# A minibinder against plastocyanin from Geodermatophilaceae

## The starting design and how it sits

The starting design is a 75-residue, three-helix minibinder directed at plastocyanin from Geodermatophilaceae.

Target sequence: MSRSHSSRSRTSARLRPAASALLLAGTLAVTAACGMESDTGSAAPAPSSSSPSSSSPSSSTASEPAAPSAPESAVQTITATEEDFSISVDQDSVPAGSYEIEALNSGGASHNLIVERDGEDVAATEILSPGGSETLTVDLEPGEYVFYCSVGAHRSMGMEITIEVT

Starting binder: NKYIREMYEYLLRNIGSGMSILDEIIAILQMLIMMVDEEMKKTKDPERLRRLKRIKERYIKMAMYYFSLKRALNQ

Predicted structure:
Amino acid sequence: MSRSHSSRSRTSARLRPAASALLLAGTLAVTAACGMESDTGSAAPAPSSSSPSSSSPSSSTASEPAAPSAPESAVQTITATEEDFSISVDQDSVPAGSYEIEALNSGGASHNLIVERDGEDVAATEILSPGGSETLTVDLEPGEYVFYCSVGAHRSMGMEITIEVT
Amino acid sequence: NKYIREMYEYLLRNIGSGMSILDEIIAILQMLIMMVDEEMKKTKDPERLRRLKRIKERYIKMAMYYFSLKRALNQ
Repeated sequence: MSRSHSSRSRTSARLRPAASALLLAGTLAVTAACGMESDTGSAAPAPSSSSPSSSSPSSSTASEPAAPSAPESAVQTITATEEDFSISVDQDSVPAGSYEIEALNSGGASHNLIVERDGEDVAATEILSPGGSETLTVDLEPGEYVFYCSVGAHRSMGMEITIEVT
Repeated sequence: NKYIREMYEYLLRNIGSGMSILDEIIAILQMLIMMVDEEMKKTKDPERLRRLKRIKERYIKMAMYYFSLKRALNQ
């Protein structure tokens, strides 16, 4: 009579680590109806009107013509700002030449910046922690380049942008 | 796909060694996103492609939700 040795709790087994993740995935099947975590209907009052109601503050200051600036140093630069999960650049169409590409991680996840031409990586930063930055020096030739993040699925999630070089 | 393999191996190494449940959920969702991307590359049927795009977008929204939750809990 050693049934007390079926003493392992009924749900023995080493299923526990994966079970939590699977349970969460299972419940997500129910969310098909609405956009997830979409507006749950606390209807924030739309701003009732009319920011444009103010007259155009067409400023009569069409002045401030740029004085001819002093010659900027001959450094050509592109700043790529990374967020979770997008990349923005201050210039996405540039002439060919030598560039310093500053990658700035403004997100909360780790990111890197890869410069790709014709499916090949031509420059890459290290992994940047939140708030980190690194500058790449790259010669850009005429054609199309892609800046992307290679961490995890970040490229698939939207961390990719095309740069046109003329 | 090399990134899917890398994510899978990352999960195998880190389950049970301090990886949070949120980290597991986020990693699994990222693998699913990349697997859907691979399937979209193979698919020529426009209707199936539209369905895969919707699934991918849903998984991205879920990944972003759990990522933001993780950030909020680590505040």

All structures and outcomes here are computed: a structure prediction model judges each interface, and nothing is assayed.

On the binder's helix 2, Gln30, Ile33 and Met34 cover the target's Gly152, Ala153, Ser156 and Met157, while Asp37 hydrogen-bonds to that serine. From helix 3, Lys56 and Ile60 reach the target's Ser156 and Met157, Met64 and Phe67 rest on its Phe85, and Arg71 forms a salt bridge with its Asp84.

Each candidate is made from the best design so far, the parent, and compared with it. Changes always refer to the binder.

## The binder's Phe67 and the interface margins

The first candidate, I28T, replaces a helix 2 isoleucine that only grazes the target's Ala21. By the model, it is less likely to bind. The binder sits differently and Thr28 has no lasting contact, but so small a loss does not explain the result.

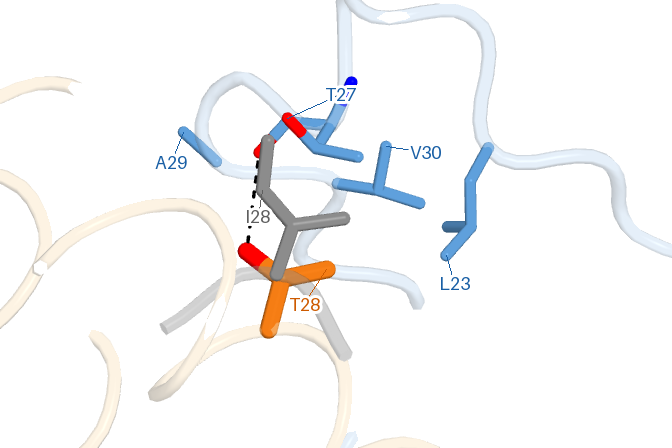
I28T near the target's Leu23, Thr27, Ala29 and Val30, with the old side chain gray, the new one orange and the target's residues blue. These views use one predicted model apiece and draw its polar contacts as dashes; the text counts only contacts that most of the models share.

Next come I25S, D37E, K61I and F67I. Ile25 has no steady contact, while Asp37 bonds to the target's Ser156, Lys61 lies on its Met36 and Phe67 on its Phe85. The model finds binding far less likely and cannot place the binder reliably. Losing ring-on-ring packing or lengthening the acid could each be responsible.

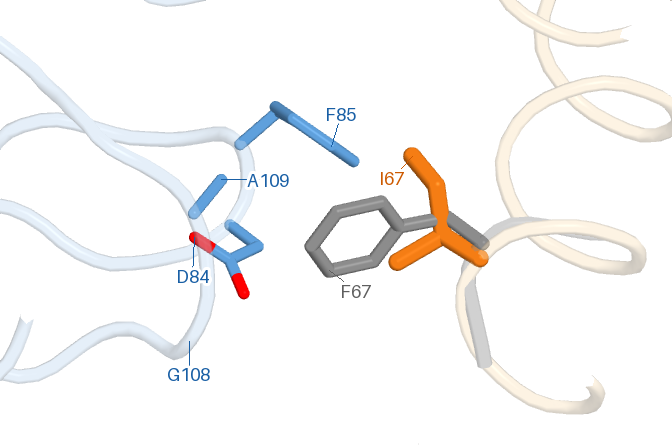
F67I beside the target's Asp84, Phe85, Gly108 and Ala109.

Y3K, I28M, K61I and F67L alter the same contacts with the target's Met36 and Phe85, plus light touches from Tyr3 on its Tyr148 and Ser150 and from Ile28 on its Ala21. Predicted binding is much less likely, with no dependable pose. Leucine is hydrophobic but lacks a flat face, which may matter here.

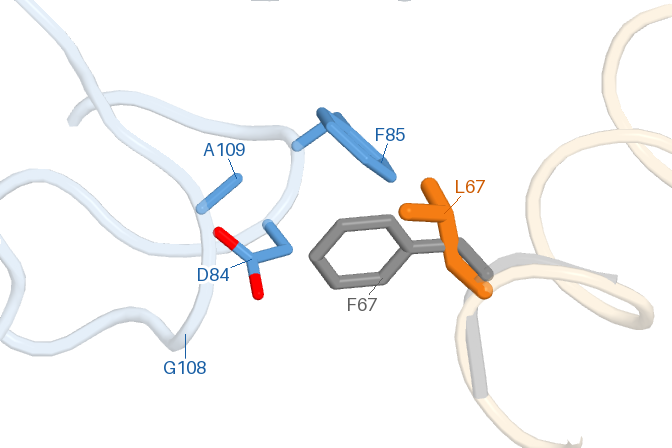
F67L with the target's Asp84, Phe85, Gly108 and Ala109.

In I28K, I33M, M62A and F67A, the closely engaged residues are Ile33, on the target's Ala153, Ser156 and Met157, and Phe67, on its Phe85. Ile28 is marginal and Met62 has no steady contact. This candidate is far less likely to bind, by the model. No clear placement emerges, perhaps because both contact helices are disturbed together.

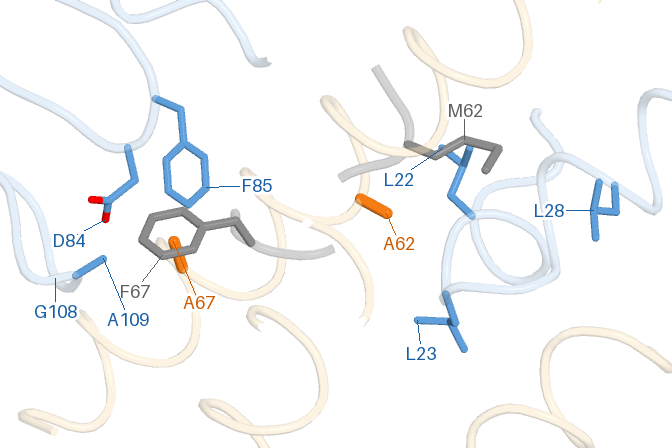
F67A and M62A, with target residues including Leu23, Asp84 and Phe85.

I15V, E24K, Y65M and F67Q touch the interface only through Phe67, the partner of the target's Phe85. The modelled chance of binding drops sharply, and the pose is uncertain. A polar amide in place of the ring is the natural suspect, though the other changes could affect the fold.

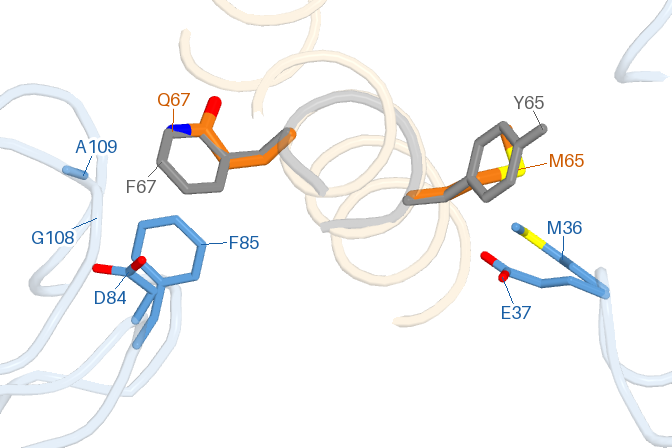
F67Q and Y65M, with target residues including Met36, Asp84 and Phe85.

## Around the target's Ser156 and Met157

M64K replaces a helix 3 methionine that rests on the target's Phe85. By the model, this candidate is more likely to bind, and it becomes the parent. In a new pose, Lys64 packs against the target's Phe85 and Met157 and hydrogen-bonds to the Met157 backbone. Lysine probably suits the spot because its hydrocarbon stem preserves the packing while its amine adds a polar anchor. The binder's Phe67 now lies against the target's Asp84, Gly108 and Ala109 as well as Phe85.

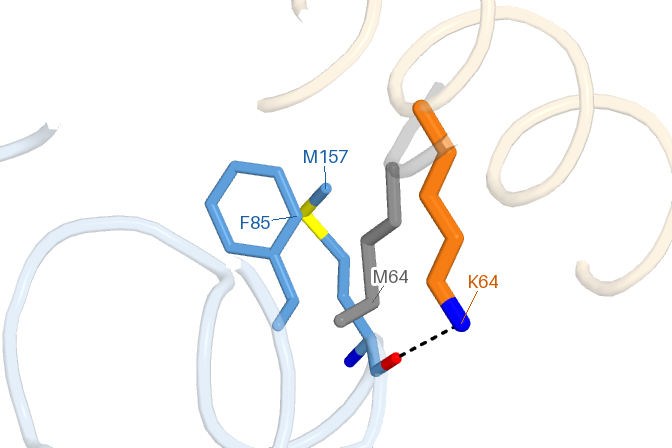
M64K beside the target's Phe85 and Met157.

D37Y swaps the helix 2 aspartate that bonds to the target's Ser156 for a tyrosine. This alone makes binding far less likely in the model, which settles on no pose. The bulky ring presumably cannot reproduce the short carboxylate's fit to the serine.

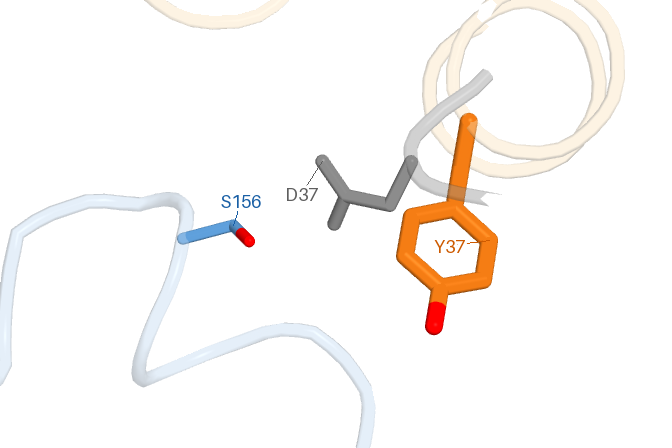
D37Y next to the target's Ser156.

The next candidate carries I33L, K56W, F67V and R71Y. Ile33 lies on the target's Ala153 and Met157, Lys56 brushes its Ser156, Phe67 covers the loops around its Phe85, and Arg71 pairs with its Asp84. The prediction is for much less likely binding. With no trustworthy pose, blame is hard to assign, although valine could cover little of the ring's footprint.

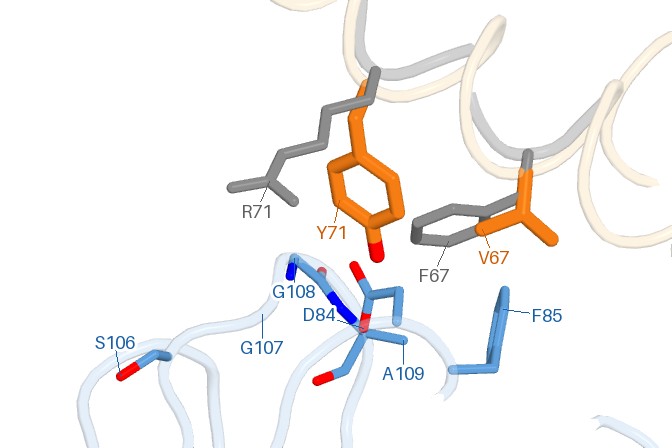
F67V and R71Y, with target residues including Asp84, Phe85 and Gly108.

Q30N, M31N, I33F and K64R center on residues around the target's Met157. Gln30 and Ile33 pack on it and on Ala153, Gln30 and Lys64 bond to the target's backbone, and Met31 has no steady contact. By the model, binding is far less likely, and placement is unreliable. A shorter amide and two bulkier side chains may spoil a close fit.

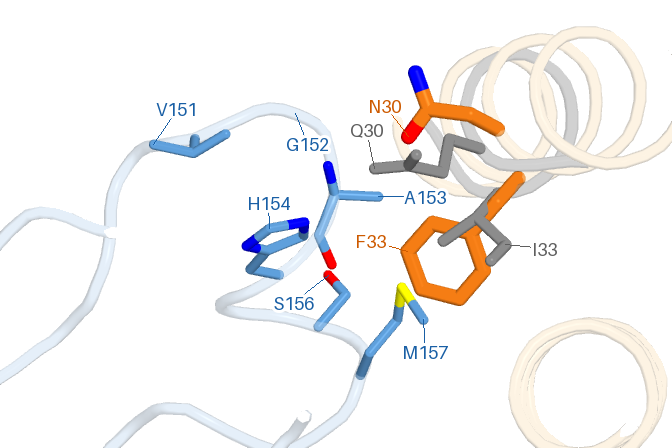
Q30N and I33F, with target residues including Ala153, His154 and Met157.

Q30N, I33V, F67M and R71Q change the binder's pair over the target's Ala153 and Met157, the ring on its Phe85 and the salt bridge to its Asp84. The model rates this candidate much less likely to bind. In a different pose, Asn30 bonds to the target's Ala153 backbone and His154, but neither it nor Val33 packs on Met157. Met67 meets the target's Phe85 and Met157 while leaving Asp84, Gly108 and Ala109, and Gln71 has no steady partner. The extra hydrogen bond apparently cannot offset the losses.

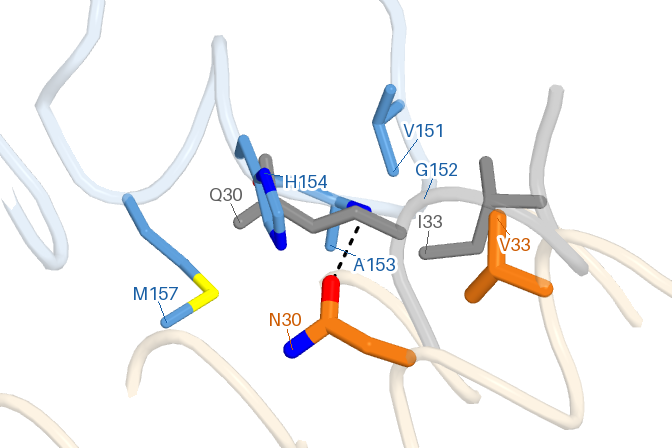
Q30N and I33V, with target residues including Ala153, His154 and Met157.

## The binder's helix 3 and the target's loops

Y10F, L12E and N14T, at helix 1 positions without steady contacts, arrive with R71M, which replaces the arginine paired with the target's Asp84. Binding becomes more likely, by the model, and this is the new parent. The pose shifts and Met71 packs on the target's Gly108, while the three helix 1 residues still make no steady contact. The salt bridge thus seems dispensable, but no single change can be credited.

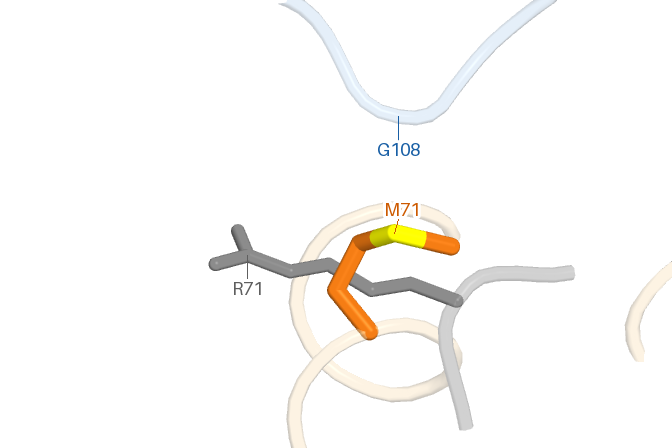
R71M beside the target's Gly108.

I33A, K64R, F67M and N74M follow. Ile33 and Lys64 both meet the target's Met157, Phe67 spans its loops, and Asn74 has no steady partner. Modelled binding is far less likely. The binder repositions: Ala33 hardly reaches the target's Met157, Arg64 bonds to its Asp84 backbone instead, and Met67 keeps only Gly108 and Ala109. Met74 finds no partner. Uncovering the target's Phe85 and Met157 plausibly accounts for the decline.

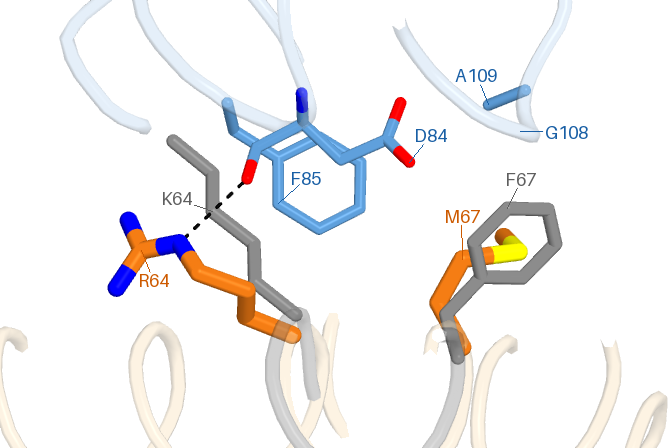
F67M and K64R with the target's Asp84, Phe85, Gly108 and Ala109.

M19G alters a loop residue with no steady contact, alongside K64M, F67Y and M71R at residues on the target's Met157, Phe85 and Gly108. This candidate is much less likely to bind in the model. In its altered pose, Tyr67 bonds to the target's Asp84 and Ala109 backbone and Arg71 regains the salt bridge, but Met64 touches only Phe85. The added polar contacts may not make up for the lysine's lost anchor.

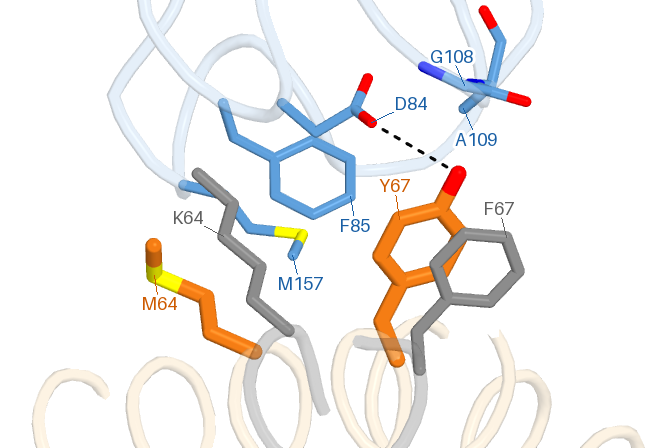
F67Y and K64M, with target residues including Asp84, Phe85 and Met157.

## The target's Ala153 patch and the binder's outer positions

Q30E and M34E replace helix 2 residues covering the target's Gly152 and Ala153, while K64M and M71R replace those on its Met157 and Gly108. By the model, binding is far less likely. As the pose shifts, both glutamates still touch the target's Ala153, but the backbone bonds from positions 30 and 64 vanish. Arg71 only packs on the target's Gly108. The binder's Lys56 gains a bond to the target's Ser156 backbone, while Ile33 loses Ala153 and Phe67 loses Asp84. Glutamate lacks glutamine's hydrogen bond donor, and two acids probably suit this nonpolar patch poorly.

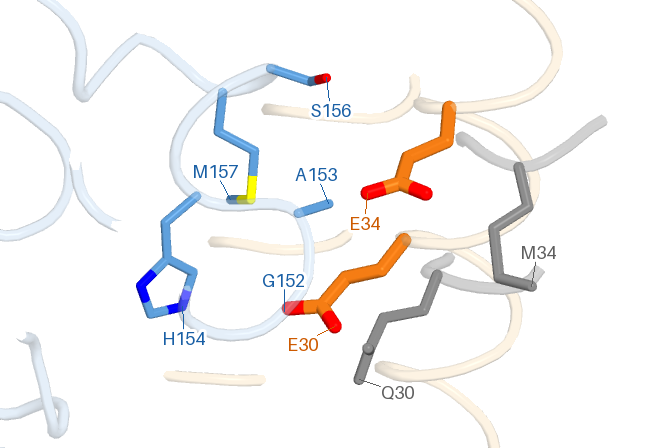
Q30E and M34E, with target residues including Gly152, Ala153 and Met157.

F10Y, S17G, S68K and L73A all fall on helix 1 and helix 3 residues with no steady target contact. The model finds this candidate about as likely to bind, so the parent stays. The pose shifts, but none of the new residues engages the target, suggesting some tolerance at these positions.

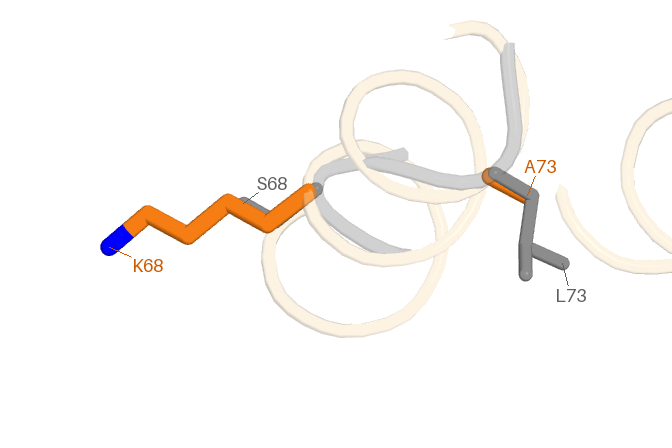
L73A and S68K, with no target residue close enough to be drawn.

Q30T, I33L, M34R and I60R change residues that together cover the target's Gly152, Ala153 and Met157. Predicted binding is much less likely, and no pose is convincing. Threonine may be too short for the backbone bond, and two arginines would bring charge onto a largely nonpolar surface.

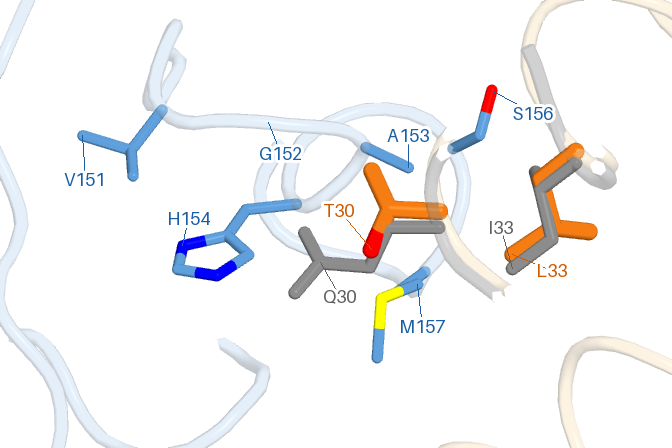
Q30T and I33L, with target residues including Gly152, Ala153 and Met157.

F67K replaces the ring lying against the target's Asp84, Phe85, Gly108 and Ala109. The model makes binding far less likely and cannot place the binder with confidence. Here the change stands alone, and it suggests that a flexible, charged chain cannot replace the flat hydrophobic ring, even with an acid nearby.

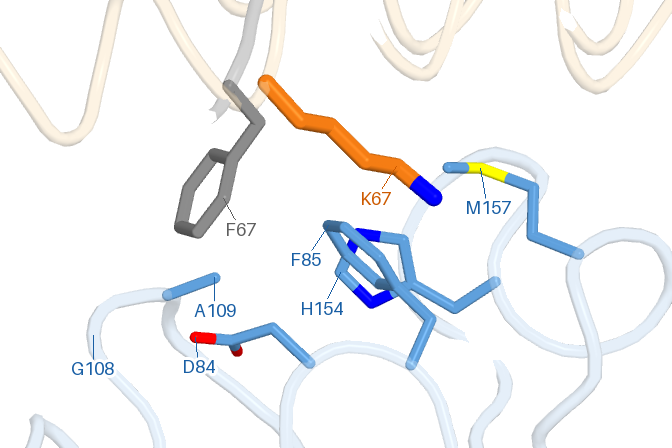
F67K, with target residues including Asp84, Phe85, Gly108 and Ala109.

## What this target wants from a binder

The best design carries M64K plus Y10F, L12E, N14T and R71M. By the model it is far more likely to bind than the start, and its predicted interface is confident.

Final binder: NKYIREMYEFLERTIGSGMSILDEIIAILQMLIMMVDEEMKKTKDPERLRRLKRIKERYIKMAKYYFSLKMALNQ

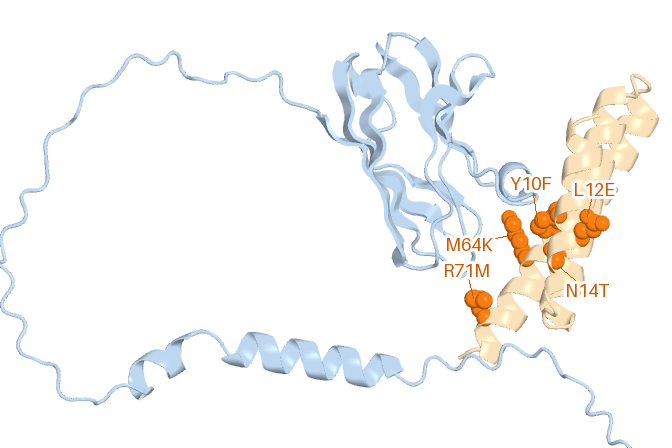
The final complex, with the target pale blue, the binder pale orange and side chains that differ from the start as orange spheres.

On the binder's helix 3, the predictions favor phenylalanine at 67, against the target's Phe85 and neighboring loops, and lysine at 64, packing there while bonding to the target's Met157 backbone. Methionine serves at 71, where a salt bridge appears unnecessary.

On helix 2, they favor a short acid at 37 for the target's Ser156 and glutamine at 30 for its Ala153 backbone. The binder's Ile33, Met34 and, from helix 3, Ile60 supply nonpolar cover for the target's Gly152, Ala153 and Met157. Evidence for positions 30, 33, 34 and 60 comes only from combined changes.

The predictions argue against replacing the binder's Phe67, putting a bulky ring at 37, adding charge over the target's Ala153 patch, or trading packing for extra polar contacts. Outer positions leave more freedom, though I28T shows that even a marginal one can matter.